Researcher: The target is a DUF4926 domain-containing protein from unclassified Cyanobacteriota: MEIGDRVRLKQPFTPTLISTQTYQFGIVAAIVSNNSQTEVLLYLYNPDTATTYTDEFGERPTYSFRLDEIEPCKDT

The starting antibody Fv, numbered sequentially along each chain, is: VH: EVKLEESGGGLVQPGGSMKLSCVASRFDFSTKAMNWVRQSPEKGLEWVAQIWSKADNYATHYAESVKGRFTISRDDSKSSVYLQMNNLRAEDTGIYYCTGEGGQNWGQGTLVTVSA VL: DIVMTQAAPSVPVTPGESVSISCRSSKSPDPRRGNNYFYWFLQRPGQSPQLLIYRITKRYSGVPDRFSGSGSGTAFTLRISRVEAEDVGVYYCMQEEPGSYTFGAGTKLELK

Co-folded model of the target and the binder:
């Protein structure tokens, strides 16, 4: 797993608190390790539109996932 | 610049009803969630209700203190959001603001006074 | 439900000083989302609230860089460097949950 990889979320994720729109995919933005765990920061990705989630302020936030919450994506 | 303008406030007796309106201009209203937030000296700012966009079937959410008495609604063709307030109580007294997502924009507020 | 605590109801300040305003949340944020749902607002006398800081640290458009936000977990701080007379007013913290907002009681910044 490397920065820029596309991954699938094992559970759909809703990034906003004012909508039910969900994402099933992400793009790896960073990989963060500490003594006890590895976290993957994702941009949320919609393959149907080839876009990443942009929030209500016009920014592209990242969201943190454990390795066991994501899986490799075979297709781009 | 985005502009929100509330109206419809005034004096009302306990148990009475009132409908507030907020008209928006200069932004894409139909894709945005909208909120009512009220302010009183006793409680400061208090979120009241939220309505989501058409994409989420106009889903609504309410503070526990107003559930069953207040109804938020919107008319996208008029860029307007409304608050129907029924069975009003003294503790509902305050300035009522409409505000956008994340509190990015606020109107000037409309005063609601519930007094015997 | 969430309780947002601003322990100081008022903070006196002299123009040019730096000041910090604290807010504490009763509920830890979702670790997956981090602290993305935390905000600061200013209400100047006779005006509507205005957004200062979103996502803990991000200044909203038009907000001077003397305002900065920090914090993690349940503890958050707004710092105002070189306070100006126009900074007088009430500062509210707010945390967003699905379908709701919760405000702190406010901290009034007053000139000495």
């Amino acid at each position: 797993m490397e920065i820029g990889d596309r991954v699938r979320l094992k559970q759909p994720f809703t990034p906003t608190l004012i909508s039910t729109q969900t994402y099933q995919f992400g793009i790896v933005a960073a990989i963060v390790s500490n003594n006890s765990q590895t976290e993957v920061l994702l941009y949320l990705y919609n393959p149907d539109t080839a876009t990443t989630y942009t929030d209500e302020f016009g920014e592209r936030p990242t969201y943190s996932f454990r390795l066991d919450e994501i899986e490799p994506c075979k297709d781009t | 610049e985005v502009k929100l303008e509330e109206s419809g406030g005034g004096l009302v007796q306990p148990g009475g009803s009132m409908k507030l309106s907020c008209v928006a201009s200069r932004f894409d209203f139909s894709t945005k969630a909208m909120n009512w937030v009220r302010q009183s000296p006793e409680k400061g700012l208090e979120w009241v209700a939220q309505i989501w966009s058409k994409a989420d079937n106009y889903a609504t959410h309410y503070a526990e203190s107003v559930k069953g008495r207040f109804t938020i609604s919107r008319d996208d063709s008029k860029s307007s959001v409304y608050l129907q307030m029924n069975n009003l109580r003294a503790e509902d007294t305050g300035i009522y603001y409409c505000t956008g997502e994340g509190g990015q924009n606020w109107g000037q507020g409309t005063l609601v006074t519930v007094s015997a | 439900d969430i309780v947002m605590t601003q322990a100081a109801p008022s903070v006196p300040v002299t123009p040019g000083e730096s000041v910090s305003i604290s807010c504490r949340s009763s509920k830890s944020p979702d670790p997956r989302r981090g602290n993305n749902y935390f905000y600061w607002f200013l209400q100047r006398p006779g005006q509507s609230p205005q957004l200062l800081i979103y996502r803990i640290t991000k200044r909203y458009s038009g907000v001077p860089d003397r305002f900065s936000g920090s914090g993690s977990g349940t503890a958050f701080t707004l710092r105002i460097s070189r306070v100006e007379a126009e900074d007088v007013g009430v500062y509210y913290c707010m945390q967003e949950e699905p379908g709701s907002y919760t405000f702190g009681a406010g901290t009034k910044l007053e000139l000495k």

All structures and binding outcomes here are computed, not measured.

What do heavy-chain G102P and light-chain K58T together do to the strength of the complex?

Modeller: They weaken it, by prediction. G102 in CDR-H3 grazes the target's F57, and K58 in CDR-L2 forms a salt bridge with its E59. The mutant has no reliable pose, so either a stiffened loop or the lost charge could be responsible.

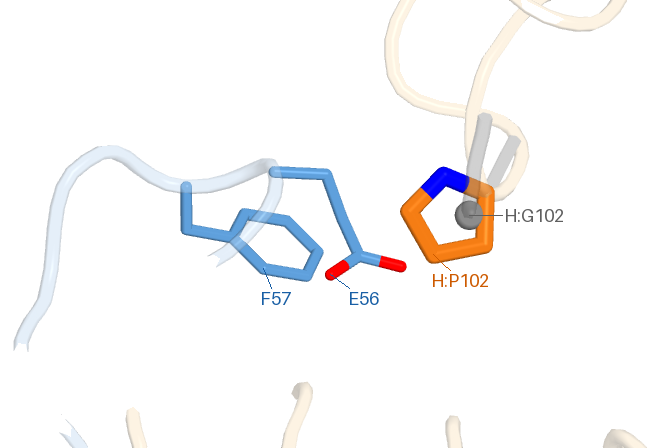
Heavy-chain G102P near target E56 and F57, with the old residue gray, the new orange and the target's residues blue. Only one of the repeated predictions is pictured each time, with dashes for its possible hydrogen bonds; the description keeps to bonds found in a majority of the models.

Researcher: How would binding shift with light-chain R32W and R33L?

Modeller: It would probably not shift, so the starting design stays. In CDR-L1, R32 contacts the target's F13, F65 and E69, and R33 its F13, Y63 and T14 backbone. W32 only brushes F13, while L33 rests against target L17. That hydrophobic contact may offset the losses.

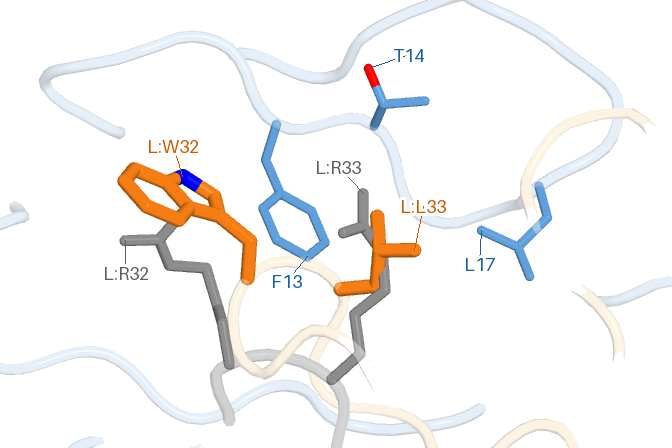
Light-chain R32W and R33L near target F13, T14 and L17, with the old binder overlaid on the new pose.

Researcher: After heavy-chain E101D, how well does this binder bind?

Modeller: Probably less well. E101 in CDR-H3 lies against the target's I18 and E56, and the mutant cannot be placed with confidence. Aspartate keeps the charge but is one carbon shorter, so reach may matter.

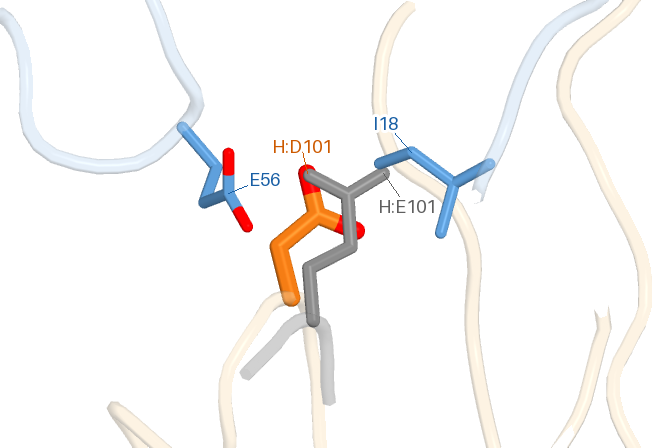
Heavy-chain E101D near target I18 and E56.

Researcher: What does heavy-chain Q104E do to the complex?

Modeller: It is predicted to weaken it greatly. Q104 in CDR-H3 hydrogen-bonds to the target's E56 backbone and leans on F57. The mutant's pose is uncertain, but glutamate lacks the amide's hydrogen-bond donor and brings negative charge to an acidic loop.

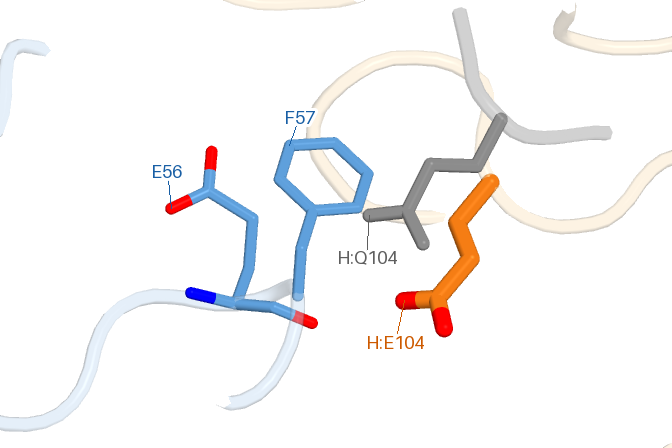
Heavy-chain Q104E near target E56 and F57.

Researcher: How would binding shift with heavy-chain W52R?

Modeller: It would likely weaken a lot. W52 in CDR-H2 covers the target's I18, S19 and T20. No dependable pose emerges with arginine, whose flexible, charged side chain presumably cannot replace a broad ring.

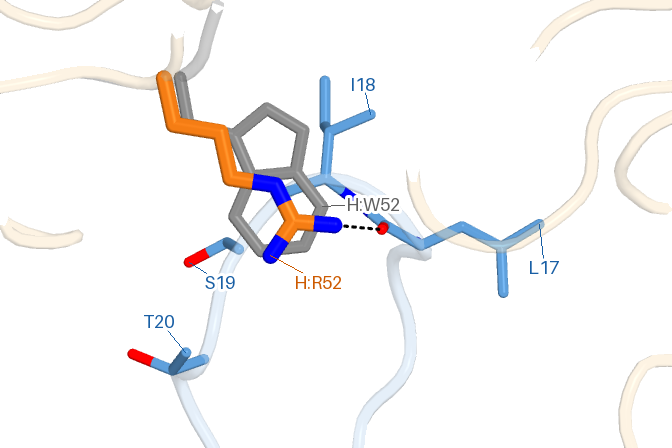
Heavy-chain W52R beside target L17 through T20.

Researcher: After light-chain E97M, how well does it bind?

Modeller: Probably about as well as before, and the mutation is dropped. Either side chain at this CDR-L3 position only skims the target's L17, so its chemistry seems to matter little.

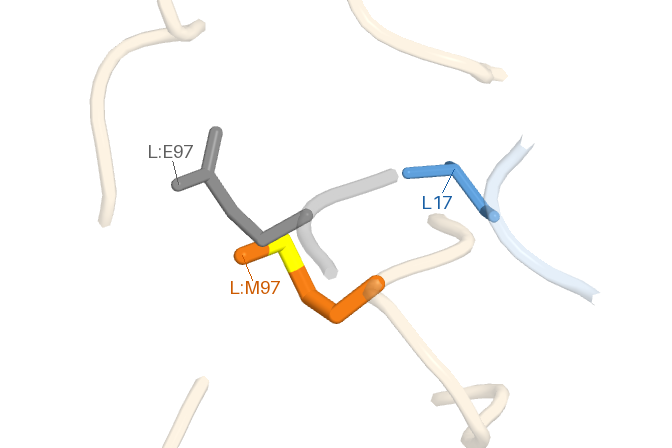
Light-chain E97M near target L17.

Researcher: What does light-chain Y54M do to the complex?

Modeller: It weakens it sharply in the prediction. This framework tyrosine sits against the target's F57 and E59 and hydrogen-bonds to E59. The mutant has no trustworthy pose, and methionine offers neither the ring nor the hydroxyl.

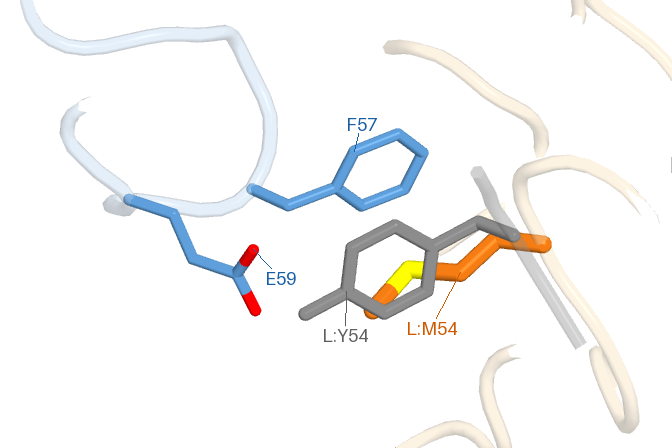
Light-chain Y54M near target F57 and E59.

Researcher: How would binding shift with light-chain Y37F?

Modeller: It would probably strengthen, making this the running best. F37 in CDR-L1 keeps tyrosine's contact with the target's L17 but loses its hydrogen bond to the P15 backbone. Light-chain R33 takes over target F65 and E69 from R32 and bonds to the S64 backbone. Removing the hydroxyl may let the loop settle more favorably.

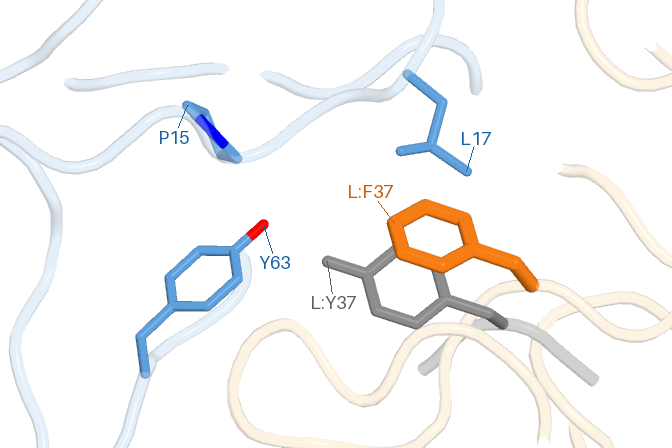
Light-chain Y37F near target P15, L17 and Y63.

Researcher: After adding light-chain N35Q, how well does it bind?

Modeller: Probably better, and this becomes the running best. N35 in CDR-L1 has no lasting target contact. Q35, one carbon longer, hydrogen-bonds to the target's T62 backbone and meets Y63, which light-chain R33 releases. Light-chain R55 and K58 also gain salt bridges to target E56 and E59, so reach may be only part of the benefit.

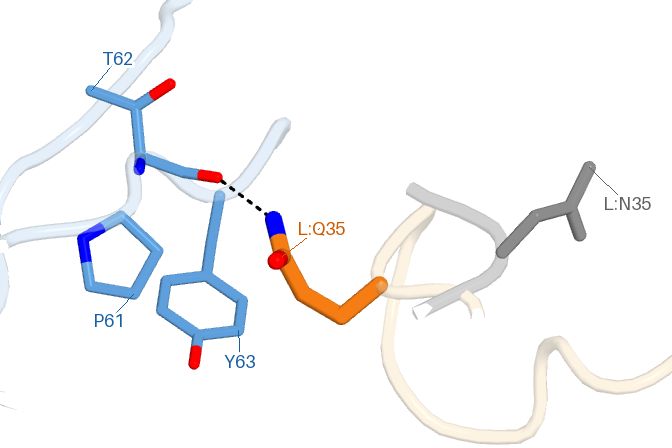
Light-chain N35Q near target P61, T62 and Y63, with the old binder overlaid on the new pose.

Researcher: What does heavy-chain W52A do to the complex?

Modeller: It is predicted to weaken it severely. Alanine loses tryptophan's hold on the target's I18, S19 and T20, and heavy-chain D56 loses a hydrogen bond to T20. Heavy-chain Q50 picks up I18, apparently without compensating. Together with W52R, this suggests the large ring matters.

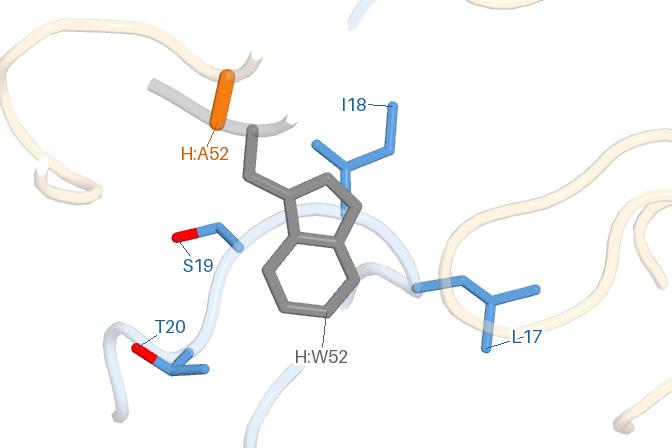
Heavy-chain W52A beside target L17 through T20.

Researcher: How would binding shift with light-chain E96R?

Modeller: It would likely weaken a great deal. E96 in CDR-L3 touches the target's L17 and sits near the like-charged E56. Arginine turns that apparent repulsion into a salt bridge but loses L17. Fit against the leucine may count for more than charge pairing.

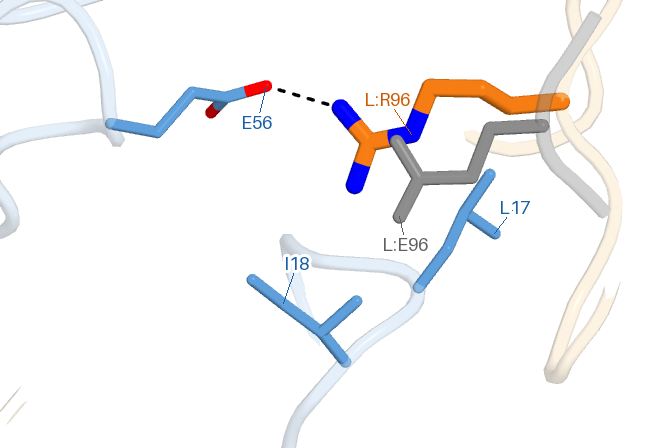
Light-chain E96R near target L17, I18 and E56.

Researcher: After light-chain R32Q and R33H, how well does it bind?

Modeller: Probably better, so both join the running best. R32, by now lying along the target's T14 through L17, gives way to a glutamine against F13. H33 keeps target F13, F65 and S64, loses the E69 salt bridge and adds a backbone-to-backbone hydrogen bond with S64. Light-chain Q35 trades the T62 backbone for those of T14 and P15. The loop may fit more closely, though neither mutation can be credited alone.

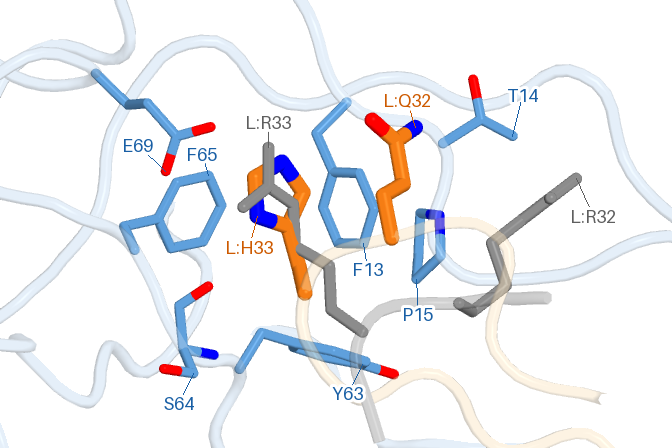
Light-chain R32Q and R33H near target F13 through P15, Y63 through F65, and E69.

Researcher: What does light-chain R55Y do to the complex?

Modeller: It weakens it, according to the model. R55 in CDR-L2 now rests on the target's P61. Tyrosine instead hydrogen-bonds to target E56 and touches F57, while light-chain Q32 loses F13. Positive charge may suit this acidic neighborhood better.

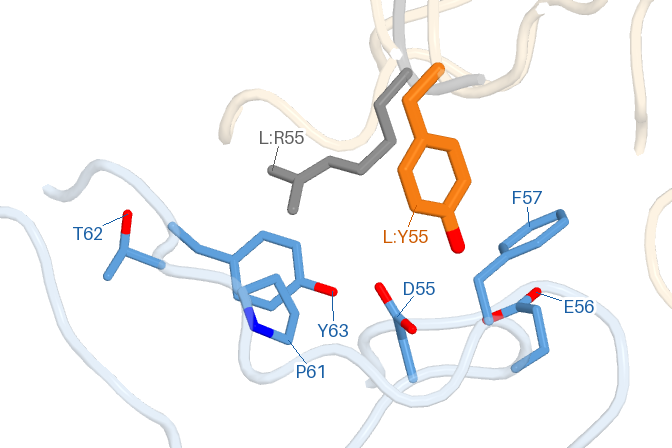
Light-chain R55Y near target D55 through F57 and P61 through Y63.

Researcher: How would binding shift with light-chain G34K and R55H?

Modeller: It would likely weaken markedly. G34 in CDR-L1 hardly reaches the target's Y63, whereas lysine engages F13, F65, the S64 backbone and E69. However, light-chain H33 loses its backbone-to-backbone bond with S64, and H55 swaps target P61 for F57. Lysine may disturb the loop, or arginine's loss may hurt; the pair cannot separate these.

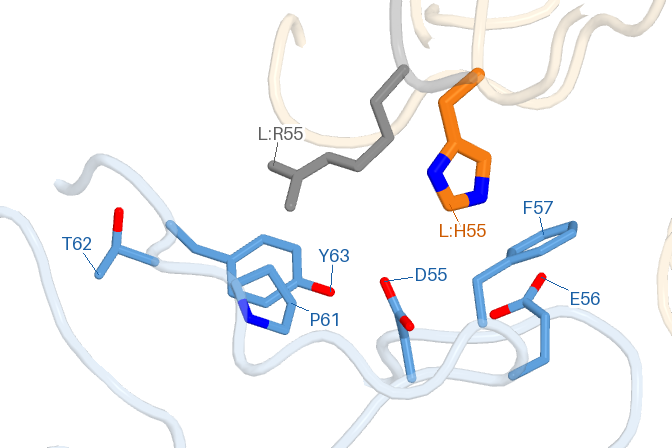
Light-chain R55H near target D55 through F57 and P61 through Y63.

Researcher: After light-chain F37W, how well does it bind?

Modeller: Probably less well. Both rings touch the target's T16 and L17, but light-chain Q35 loses its bonds to the T14 and P15 backbone, and Q32 loses F13. As with tyrosine, anything larger than phenylalanine may crowd the loop.

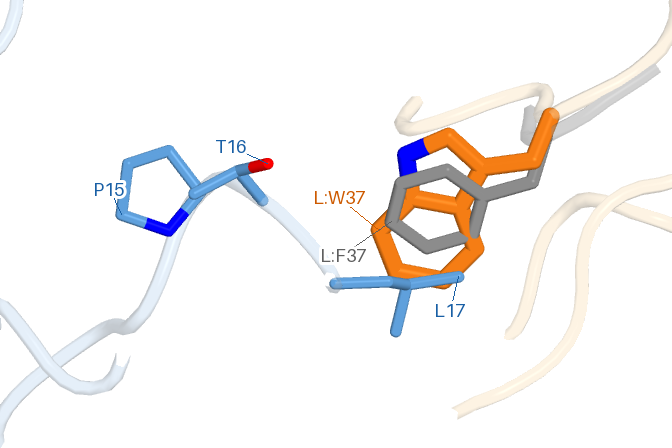
Light-chain F37W near target P15, T16 and L17.

Researcher: Which design is best overall?

Modeller: The one with light-chain R32Q, R33H, N35Q and Y37F, which has a confidently modelled interface and is predicted to bind far better than the start: VH: EVKLEESGGGLVQPGGSMKLSCVASRFDFSTKAMNWVRQSPEKGLEWVAQIWSKADNYATHYAESVKGRFTISRDDSKSSVYLQMNNLRAEDTGIYYCTGEGGQNWGQGTLVTVSA VL: DIVMTQAAPSVPVTPGESVSISCRSSKSPDPQHGQNFFYWFLQRPGQSPQLLIYRITKRYSGVPDRFSGSGSGTAFTLRISRVEAEDVGVYYCMQEEPGSYTFGAGTKLELK

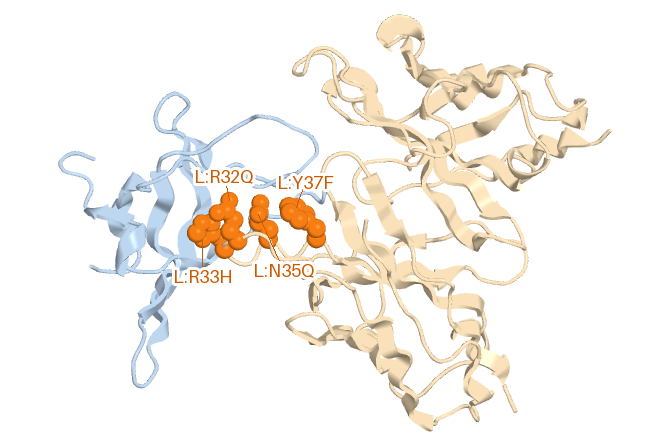
The final complex, with the target pale blue, the binder pale orange and the changed side chains as orange spheres.

Researcher: What does this target want from a binder?

Modeller: The predictions favor enclosing its L17 through T20 loop with heavy-chain W52's broad ring, D56's hydrogen bonds and E101's reach, plus light-chain F37 and E96. Around target E56 and F57, they favor a neutral amide at heavy-chain 104, tyrosine at light-chain 54 and arginine at 55. Near target F13 and S64, they favor light-chain Q32, H33 and Q35, which combine packing with hydrogen bonds to the target's backbone.

They disfavor removing the rings at heavy-chain 52 or light-chain 54, shortening heavy-chain 101, making 104 acidic, enlarging light-chain F37, and trading contact with L17 for a salt bridge.